The most distinctive residue at this site was a tryptophan on a strand of the target, the DUF3558 domain-containing protein from Nocardia. Near it lay small residues, a basic patch on the strands and an acidic patch on a helix. Every structure and every binding effect described here was computed, not measured. The binder was an 84-residue helical minibinder.

Target sequence: MAGVLAATAVLGILGAGQANADVGPFLTPFVDPGCLCAGLLPGPVQMGVEPESQLGTRYIQGNWTASNPDAAAKVRYFALHQRLSITDLGAAVEEDLGPLQYGTYRGHPSFTTQVLDNGGDYTQMTAFIDGPRAVTLTGWGATPEDAAGALATLAGTFQIL

Starting binder sequence: MKKPKKLYKKMKKKMEKKMDKKMKKLLKKFEKLIDEFEDLDLPDEDRKKIEFKLRAKMFSEFLDYRQSYRLKKILDERKKKEKK

In silico complex, binder last:
């Protein structure tokens, strides 16, 4: 009994079973009226209800995630009454993600992290500010190249509508 | 030590001395997922696929919580300065 119950939760992480292995590499589109944005993610997409009430009701928050065995990616967004700066976002992640390279992303104030070694897998983030919206685009991978590739694909296809 | 448990310990070590209820609940969720992962009887290739997804999920949720926590502090500090 306990083994069956334990397998149920982790099988949810696996997703729909072996059907994903037969589809080959694919990018799944999403469109979200919450952020007025769209893009492609690596595998079956899931929309996250943001459980973090720390920012309160003054913010519209959401995310979209997808993963396959080699890579994962995530869009996370905030739409705020009070504007965030790119340095606010940077200060919020720098301790965990390491040094930031500030610049622009499609004309928006932005930063990108280096590829971080999490102890056997890798993470990289690009974040930007578009008016009242703050967006983070994050890639994870089993290798540095997979993480950077997941982020590059998401950042290359992400559209502000 | 297995990779998901190693990641969990690193995340727990990064926590501030004052852990609120939401972070404690998140860490307990991770412990349960790790225990379920360790109980899986699957071929090695299938385990590696779940292992990566589990680590990515845990780290992603950990980052989201800490990012939101720090943004709230930044905004609260800004509000105090505006009211002087």

In the starting complex, the target's Trp140 was met by Phe52, Ala56 and Ser60 of the binder's long third helix. Farther along that helix, Asp64 paired with the target's Lys74 and Arg76, Arg66 and Arg70 paired with its Glu95 and Asp96, and Leu71 sat among its nonpolar side chains. Each step altered the incumbent, which was replaced only by a variant predicted to be better.

The first step tested Lys14Thr/Phe59Tyr/Lys79Glu, and target affinity versus the incumbent was predicted to be similar, so the starting design stayed in place. On helix 1, Lys14 had formed a salt bridge with the target's Asp96, whereas threonine made no steady contact. On helix 3, Phe59 had covered the target's Leu116, Asn118 and Thr123, and tyrosine kept only Asn118. Lys79 had sat near the target's Arg58, and glutamate merely grazed Gln82. Removing that clash of positive charges may have offset the losses.

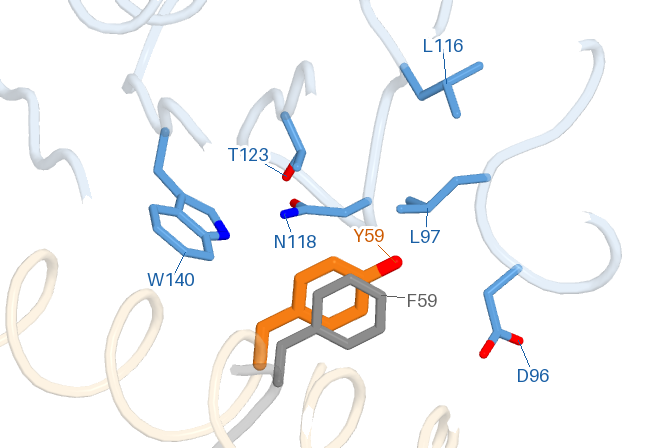
Close-up of Phe59Tyr, with the old side chain gray, the new one orange, and the target's Asp96, Leu97, Leu116, Asn118, Thr123 and Trp140 blue. Here and below, any dashes link polar atoms that lie close in one sampled model; the text goes by what most predictions agree on, which may be fewer bonds.

The next step placed Leu63Ala/Arg70Glu/Leu71Met/Leu75Lys on helix 3. It seemed that this set, in the incumbent, was strongly unfavorable to predicted binding, and it was dropped. Leu63 had rested on the target's Asp96 and Leu97, and Leu75 on Tyr59 and Leu84. Leu71 had nestled among Phe78, Leu84, Asp88, Leu89 and Ala92. Arg70 had paired with Glu95 and Asp96, and its side chain had hydrogen-bonded to the backbone of Ala92. The variant's complex could not be modelled with confidence, so its new contacts are unknown. Glutamate at 70 would probably have been repelled by the target's acidic pair.

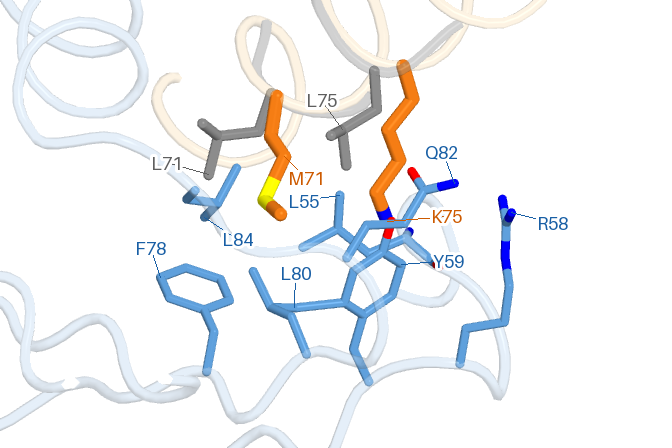
Close-up of Leu71Met and Leu75Lys, with the variant laid onto the earlier design's pose, beside the target's Leu55, Arg58, Tyr59, Phe78, Leu80, Gln82 and Leu84.

The Leu33Tyr/Gln67Lys/Lys79Arg variant of the binder was predicted to lose affinity, and the incumbent stood. Leu33, on helix 2, had only brushed the target's Val10 and Ile13, and tyrosine found no steady partner. On helix 3, Gln67 had hydrogen-bonded to Arg76 and covered Phe78 and Val93. Lysine covered Leu89 and Val93 without that bond. Arg79 skimmed Gln82. Hydrogen bonds from Ser68 and from the backbone of Asp64 to Arg76 also vanished, while Arg78 gained one to the backbone of Arg83. A positive lysine was probably a poor neighbor for the target's Arg76.

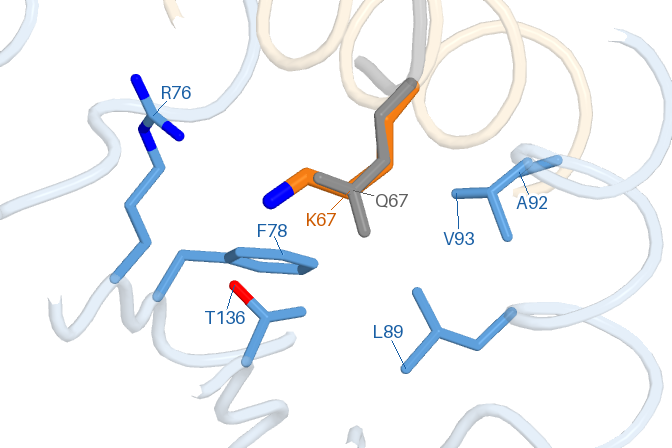
Close-up of Gln67Lys beside the target's Arg76, Phe78, Leu89, Ala92, Val93 and Thr136.

Bearing the Lys49Ala/Phe52Leu/Lys53Leu/Gln67Leu substitutions, the binder was predicted to bind the target far less strongly, and they were not kept. All four positions lie on helix 3. Lys49 had lain against the target's Pro69, and Lys53 had hydrogen-bonded to the backbone of Leu14 while touching Asn68. Phe52 had covered Pro69, Asp70, Ala71, Ala72, Asp121, Trp140, Gly141 and Ala142. Gln67 had held Arg76 and covered Phe78 and Val93. No reliable placement emerged for the variant. Leucine's lack of an aromatic ring at 52 was probably one handicap.

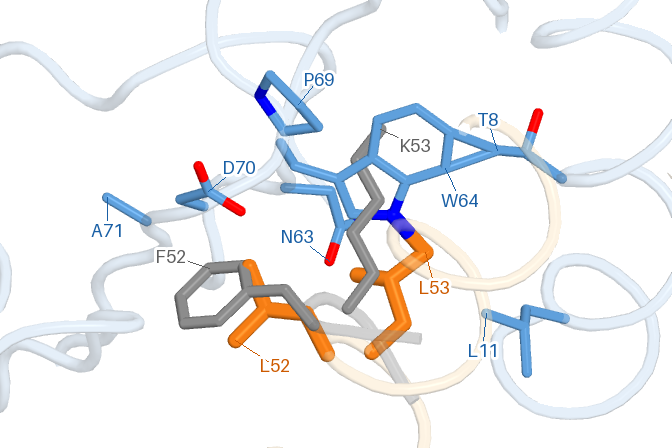
Close-up of Phe52Leu and Lys53Leu beside the target's Thr8, Leu11, Asn63, Trp64, Pro69, Asp70 and Ala71.

Versus the incumbent, the Lys18Glu/Ala56Val/Ser68Asp variant was predicted to be the stronger binder, and all three substitutions were carried forward. Residue 18, in a loop, had no steady target contact before or after. On helix 3, Ala56 had touched Trp140, while valine covered Trp64, Asp121 and Trp140. Ser68 had hydrogen-bonded to the target's Arg76. Aspartate formed a salt bridge with Arg76, hydrogen-bonded to Ser53 and Thr57, and covered Leu55. Elsewhere, Lys25 paired with Glu52, Lys53 reached Trp64 and Lys72 reached Leu55, while Gln67 left Phe78. Aspartate's negative charge probably suited Arg76 better than neutral serine, though the three substitutions were not separated.

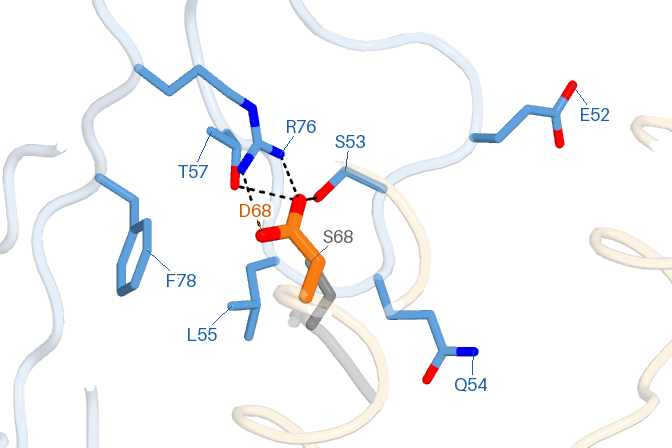
Close-up of Ser68Asp beside the target's Glu52, Ser53, Gln54, Leu55, Thr57, Arg76 and Phe78.

With Leu7Arg/Lys14Ile/Phe52Leu introduced into the binder, binding to the target was predicted to weaken, and the incumbent was retained. On helix 1, Leu7 had grazed the target's Asn118, and arginine grazed Asn118 and Gly119. Lys14 had paired with Asp96, which isoleucine only skimmed. On helix 3, Phe52 had covered Trp64, Asp70, Asp121, Gly141 and Ala142, and leucine kept just Trp64 and Ala142. Salt bridges from Lys25 to Glu52 and from Arg66 to Glu95 were lost, as was Leu63's contact with Leu97. Lys10 and Lys17 gained contacts with Gly119 and Glu95, but Glu18 now sat near the like-charged Glu95. Leucine's smaller side chain probably covered too little of the surface.

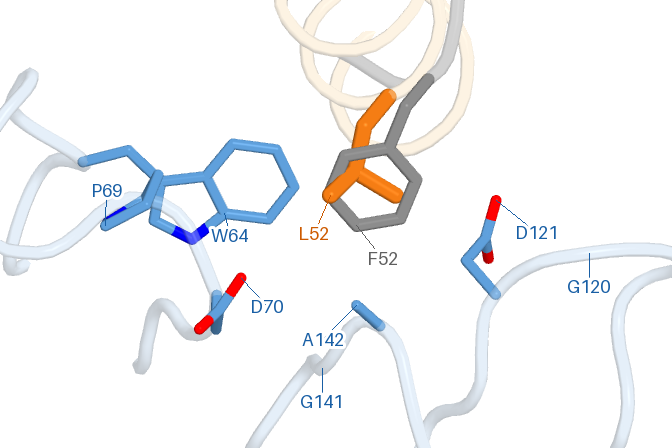
Close-up of Phe52Leu beside the target's Trp64, Pro69, Asp70, Gly120, Asp121, Gly141 and Ala142.

For the variant Pro43Ser/Arg55Asn/Leu63Ile/Gln67Thr, target affinity versus the incumbent was predicted to be higher. These four joined the earlier three in a new incumbent. Residue 43, in a loop, had no steady target contact either way. On helix 3, Arg55 had paired with the target's Asp121 and hydrogen-bonded to the backbones of Asn118 and Gly119, whereas asparagine only grazed Gly120 and Asp121. Isoleucine at 63 kept Asp96 and Leu97. Gln67 had hydrogen-bonded to Arg76 and touched Val93, and threonine kept Val93 alone. On helix 1, Lys6 and Lys10 now lay on Gly119 and Leu7 on Asn118. Phe52 lost Trp64 and Ala142, and Lys25 lost Glu52. The contacts do not clearly explain the gain.

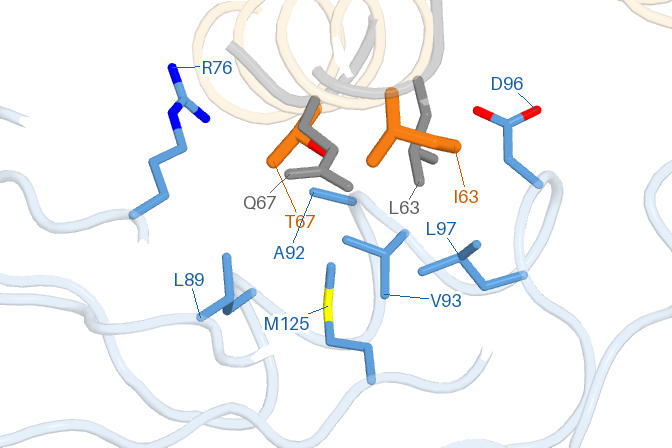
Close-up of Gln67Thr and Leu63Ile beside the target's Arg76, Leu89, Ala92, Val93, Asp96, Leu97 and Met125.

It seemed that Met58Arg/Tyr69Glu/Arg70Lys, when placed in the incumbent, was strongly unfavorable to predicted binding, and the set was rejected. All three lie on helix 3. Residue 58 had no steady target contact before or after. Tyr69 had covered the target's Gln54, which glutamate only skimmed. Arg70 had covered Ala92 and Glu95 and paired with Glu95, and lysine kept Ala92 and the salt bridge. Helix 1 lost the contacts of Lys6 and Lys10 with Gly119 and of Leu7 with Asn118. These changes look too small to explain so large a drop.

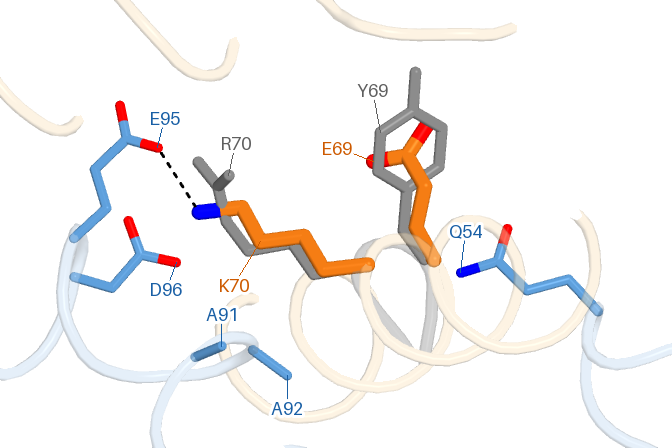
Close-up of Arg70Lys and Tyr69Glu beside the target's Gln54, Ala91, Ala92, Glu95 and Asp96.

The Glu45Lys/Lys49Arg/Ser60Pro variant of the binder was predicted to lose much of its affinity, leaving the incumbent unchanged. On helix 3, residue 45 touched nothing steadily in either form. Lys49 had lain on the target's Pro69, and arginine did not. Ser60 had hydrogen-bonded to Lys74 and covered Trp140, of which proline kept only Trp140. Lys10 left Gly119, and Phe52 and Val56 left Ala72, although Phe52 gained Ala142, Tyr65 gained Glu52 and Asp68 hydrogen-bonded to Thr57. Proline's nonpolar side chain could not replace serine's hydrogen bond, which probably contributed.

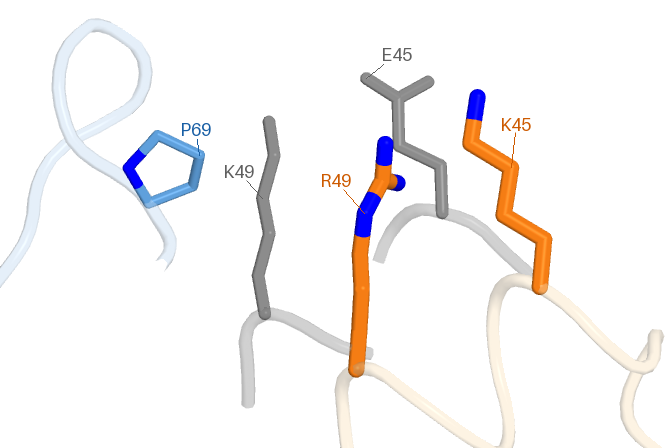
Close-up of Lys49Arg and Glu45Lys beside the target's Pro69.

Bearing the Glu36Lys/Lys53Pro/Lys57Glu substitutions, the binder was predicted to bind the target less strongly, and none was kept. Glu36, on helix 2, had rested on the target's Ala6 and Val10, and lysine made no steady contact. On helix 3, Lys53 had grazed Leu14 and Ser67, while proline lay on Thr65. Lys57 had covered Ile13, which glutamate abandoned. Lys49 also lost Pro69, though Asp68 gained a hydrogen bond to Thr57. The lost cover over nonpolar target residues probably mattered.

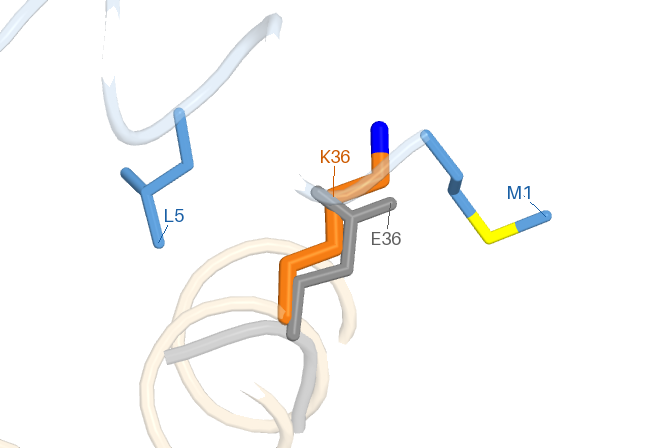
Close-up of Glu36Lys, with the old binder laid onto the new pose, beside the target's Met1 and Leu5.

Versus the incumbent, the Met1Leu/Lys53Gly/Ser60Pro variant was predicted to be by far the weaker binder, and it was set aside. Residue 1, in a loop, had no steady contact in either form. On helix 3, Lys53 had skimmed the target's Leu14 and Ser67, and glycine reached neither. Proline at 60 kept Trp140 but gave up the hydrogen bond to Lys74. Lys6 and Lys10 left Gly119 and Lys49 left Pro69, while Phe52 gained Ala142, Tyr65 gained Glu52 and Asp68 gained Thr57. The loss of serine's polar group was probably part of the cost.

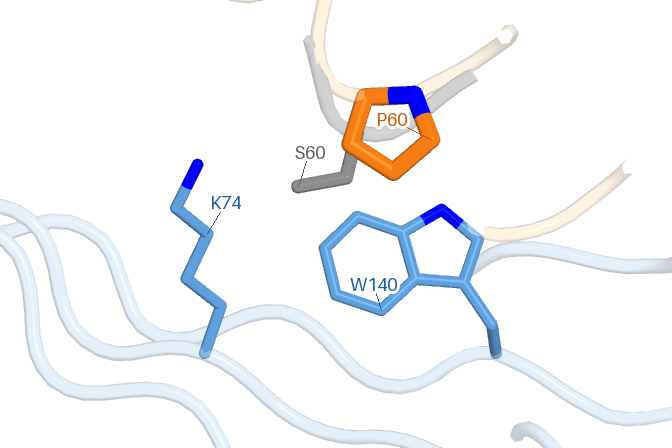
Close-up of Ser60Pro beside the target's Lys74 and Trp140.

With Ile50Val/Leu54Phe/Ser60Glu introduced into the binder, binding to the target was predicted to weaken greatly, and the incumbent held. On helix 3, Ile50 had brushed the target's Leu11 and Leu14, and Leu54 had brushed Leu14; neither replacement made steady contact. Glutamate at 60 kept Trp140 and formed a salt bridge with Lys74. The whole pose shifted, however. Lys10 left Gly119 and Lys49 left Pro69, while Lys3, Lys14 and Asn55 hydrogen-bonded to the backbones of Gly120, Asp96 and Asn118. Glutamate's greater bulk may have outweighed its well-matched charge.

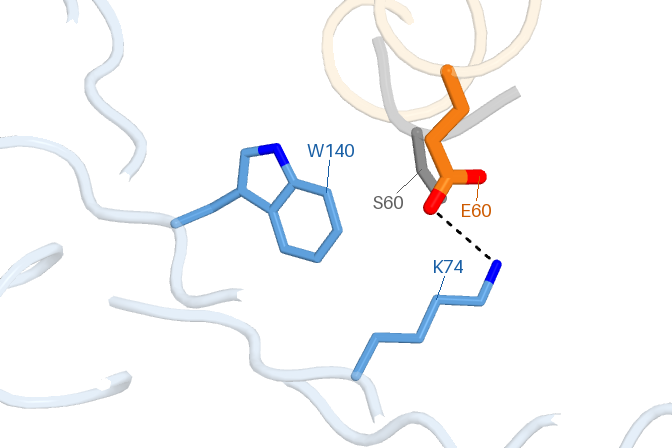
Close-up of Ser60Glu beside the target's Lys74 and Trp140.

For the variant Lys2Gln/Glu36Ile/Val56Leu, target affinity versus the incumbent was predicted to be much lower, and the substitutions were discarded. Residue 2, in a loop, had no steady contact before or after. Isoleucine at 36, on helix 2, kept the target's Ala6 and Val10, and leucine at 56, on helix 3, kept Ala72 and Trp140. Lys3 even gained a salt bridge with Asp121 and a hydrogen bond to the backbone of Gly120, and Leu40 gained Ala6. Lys10 left Gly119, Lys49 left Pro69, and Lys14 lost its hydrogen bond to the backbone of Glu95. The contacts leave the size of the drop unexplained.

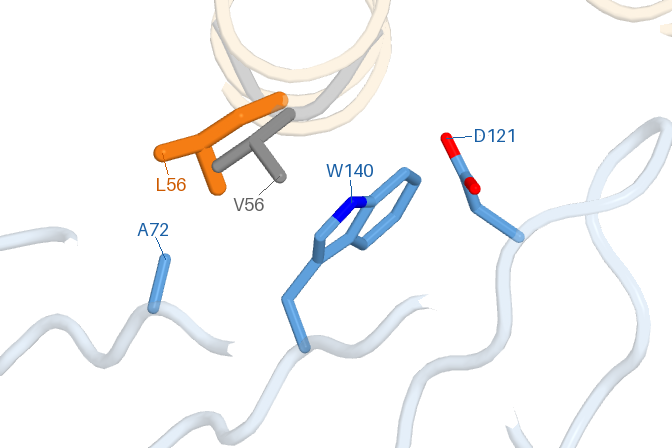
Close-up of Val56Leu beside the target's Ala72, Asp121 and Trp140.

It seemed that Glu36Met/Phe62Asn/Asp68Thr, when placed in the incumbent, was unfavorable to predicted binding, and the incumbent remained. On helix 2, methionine kept the target's Val10 but not Ala6. On helix 3, Phe62 had grazed Asp96, and asparagine did not. Asp68 had covered Leu55 and paired with Arg58 and Arg76; threonine kept Leu55 and a hydrogen bond to Arg76. Lys6, Leu7 and Lys10 lost their helix 1 contacts, while Ile50, Asn55 and Phe59 gained Leu11, Asp121 and Trp140. Neutral threonine could not form the salt bridges, a probable handicap.

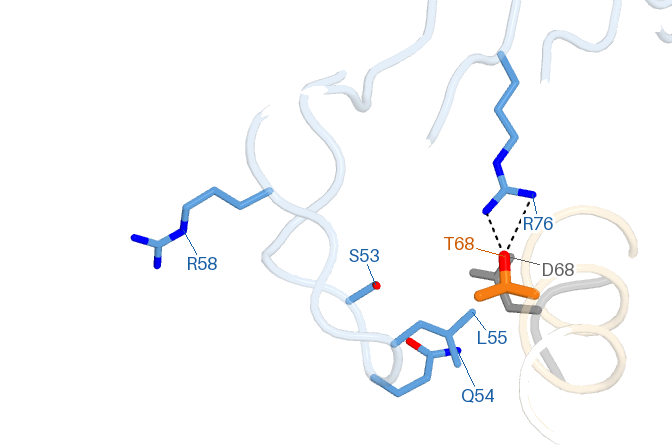
Close-up of Asp68Thr beside the target's Ser53, Gln54, Leu55, Arg58 and Arg76.

The Lys6His/Ile50Met/Phe52Trp/Tyr69Leu variant of the binder was predicted to lose affinity, and it was not adopted. On helix 1, Lys6 had lain on the target's Gly119, and histidine did not. On helix 3, methionine at 50 grazed Ile13 instead of Leu11 and Leu14. Tryptophan at 52 kept Asp70, Ala71, Asp121, Trp140 and Gly141 but lost Pro69 and Ala72. Leucine at 69 lost Gln54. Leu7, Lys10 and Lys14 also lost their contacts with Asn118, Gly119 and the backbone of Glu95. Tryptophan was probably too large to settle as phenylalanine had.

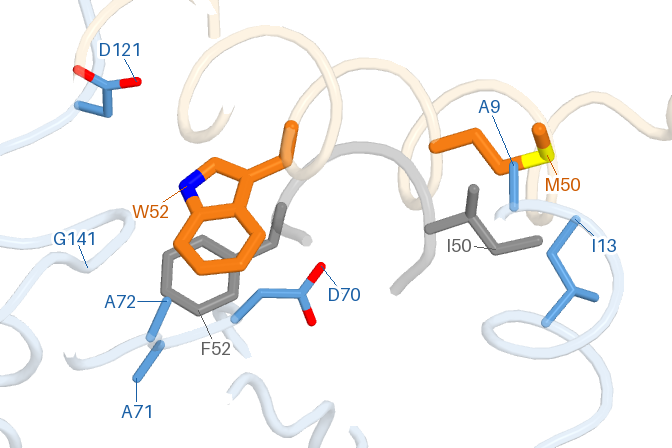
Close-up of Phe52Trp and Ile50Met beside the target's Ala9, Ile13, Asp70, Ala71, Ala72, Asp121 and Gly141.

Bearing the Lys22Phe/Arg66Ile/Leu71Met substitutions, the binder was predicted to bind the target far less strongly, and the incumbent was kept. Lys22, on helix 2, had only skimmed the target's Glu52. On helix 3, Arg66 had covered Asp96 and paired with it, and Leu71 had sat among Leu55, Phe78, Leu84, Asp88, Leu89 and Ala92. The model gave no trustworthy position for the variant, so its contacts cannot be compared. Uncharged isoleucine could not have paired with Asp96, which probably hurt.

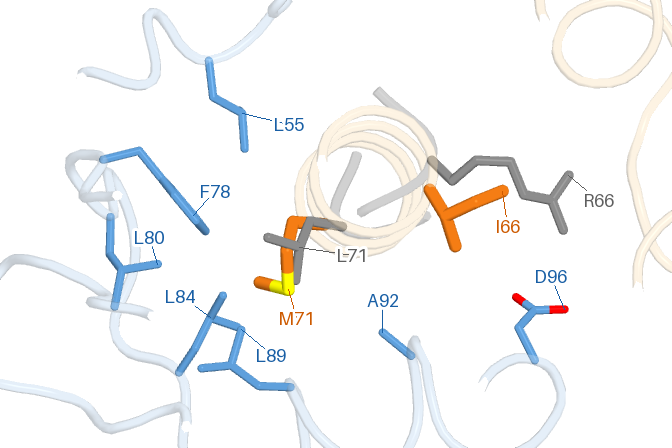
Close-up of Leu71Met and Arg66Ile beside the target's Leu55, Phe78, Leu80, Leu84, Leu89, Ala92 and Asp96.

Versus the incumbent, the Lys53Gln/Ser60Phe/Phe62Lys/Leu75Thr variant was predicted to be much the weaker binder, and nothing was carried over. All four positions lie on helix 3. Glutamine at 53 grazed the target's Gln46 instead of Leu14 and Ser67. Phenylalanine at 60 covered Lys74, Arg76, Met125 and Thr138 but lost Trp140 and the hydrogen bond to Lys74. Lysine at 62 lost Asp96, and threonine at 75 kept Gln82 but not Leu84. The pose shifted, with Lys6, Lys14 and Lys49 losing contacts, while Phe59 gained Trp140, Asp64 paired with Arg58 and Asp68 bonded to Thr57. Phenylalanine was probably too bulky for serine's place.

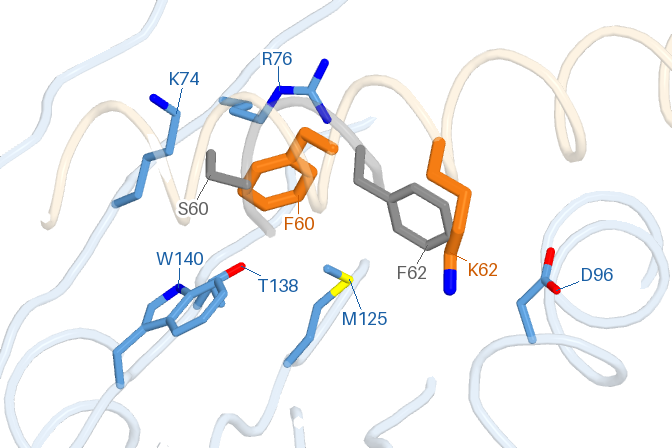
Close-up of Ser60Phe and Phe62Lys beside the target's Lys74, Arg76, Asp96, Met125, Thr138 and Trp140.

With Lys3Ser/Phe52Tyr/Asn55Ile/Tyr69Phe introduced into the binder, binding to the target was predicted to weaken greatly, and the incumbent survived. Lys3, in a loop, had grazed the target's Gly119, and serine did not. On helix 3, tyrosine at 52 hydrogen-bonded to Asp121 and to the backbone of Ala142, but it no longer covered Pro69, Ala71, Ala72 or Trp140. Isoleucine at 55 grazed only Asp121, and phenylalanine at 69 lost Gln54. Lys10, Lys14 and Lys49 lost contacts, while Asp68 gained Thr57 and Lys72 gained Leu55. Tyrosine's polar group probably suited this largely nonpolar patch less well.

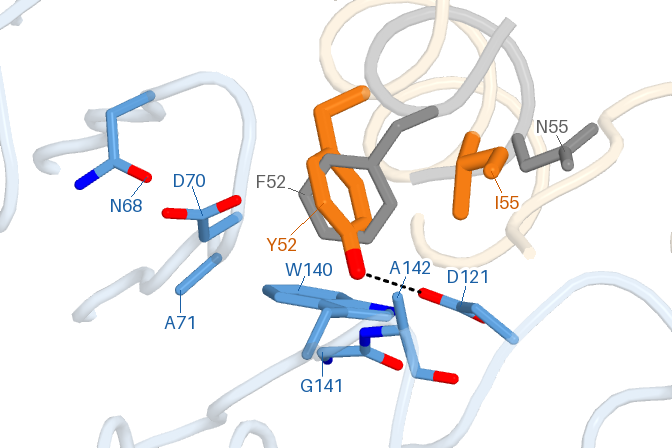
Close-up of Phe52Tyr and Asn55Ile beside the target's Asn68, Asp70, Ala71, Asp121, Trp140, Gly141 and Ala142.

The best design overall was therefore the one from the seventh step, predicted to bind better than the start. It carried Lys18Glu, Pro43Ser, Arg55Asn, Ala56Val, Leu63Ile, Gln67Thr and Ser68Asp.

Final binder sequence: MKKPKKLYKKMKKKMEKEMDKKMKKLLKKFEKLIDEFEDLDLSDEDRKKIEFKLNVKMFSEFIDYRTDYRLKKILDERKKKEKK

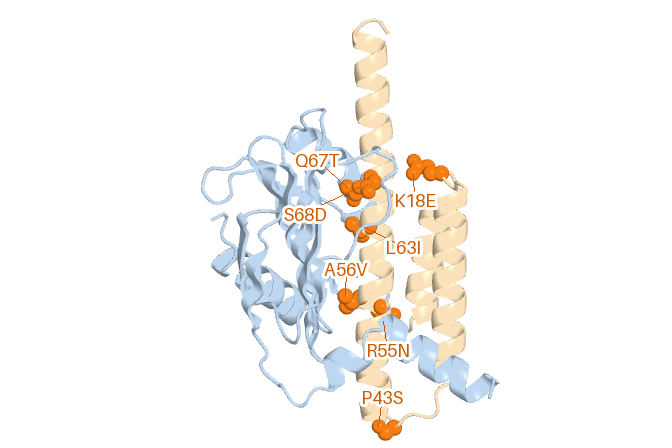
The whole final complex, with the target pale blue, the binder pale orange, and the side chains that differ from the start as orange spheres.

Whether any of these designs really binds is unknown, and because substitutions were always tested in groups, no position was judged alone. With that doubt, the predictions favored a third helix that carried most of the interface. Around the target's Trp140, they favored phenylalanine at 52, since sets with leucine, tyrosine or tryptophan there all fared worse. They also favored valine at 56, over alanine in one set and leucine in another, and small, polar serine at 60, where proline, glutamate and phenylalanine all came with large predicted losses.

Facing the target's Arg58 and Arg76, the predictions favored a negative side chain at 68. Facing its acidic Glu95 and Asp96, they favored arginine at 66 and 70. In the nonpolar pocket lined by Phe78, Leu84, Leu89 and Ala92, they favored leucine at 71, and leucine at 75 nearby. Position 67 appeared in a favored set as threonine, but in weaker ones as lysine or leucine. Position 63 fared well as isoleucine, in company, and poorly as alanine.

Changes to Lys49 and Lys53 never accompanied a predicted gain, so the predictions favored leaving both alone. They also favored avoiding negative charge near the acidic helix, positive charge beside Arg76, and bulk at position 60. A new hydrogen bond or salt bridge was no guarantee of a better prediction when the surrounding packing or the pose was disturbed.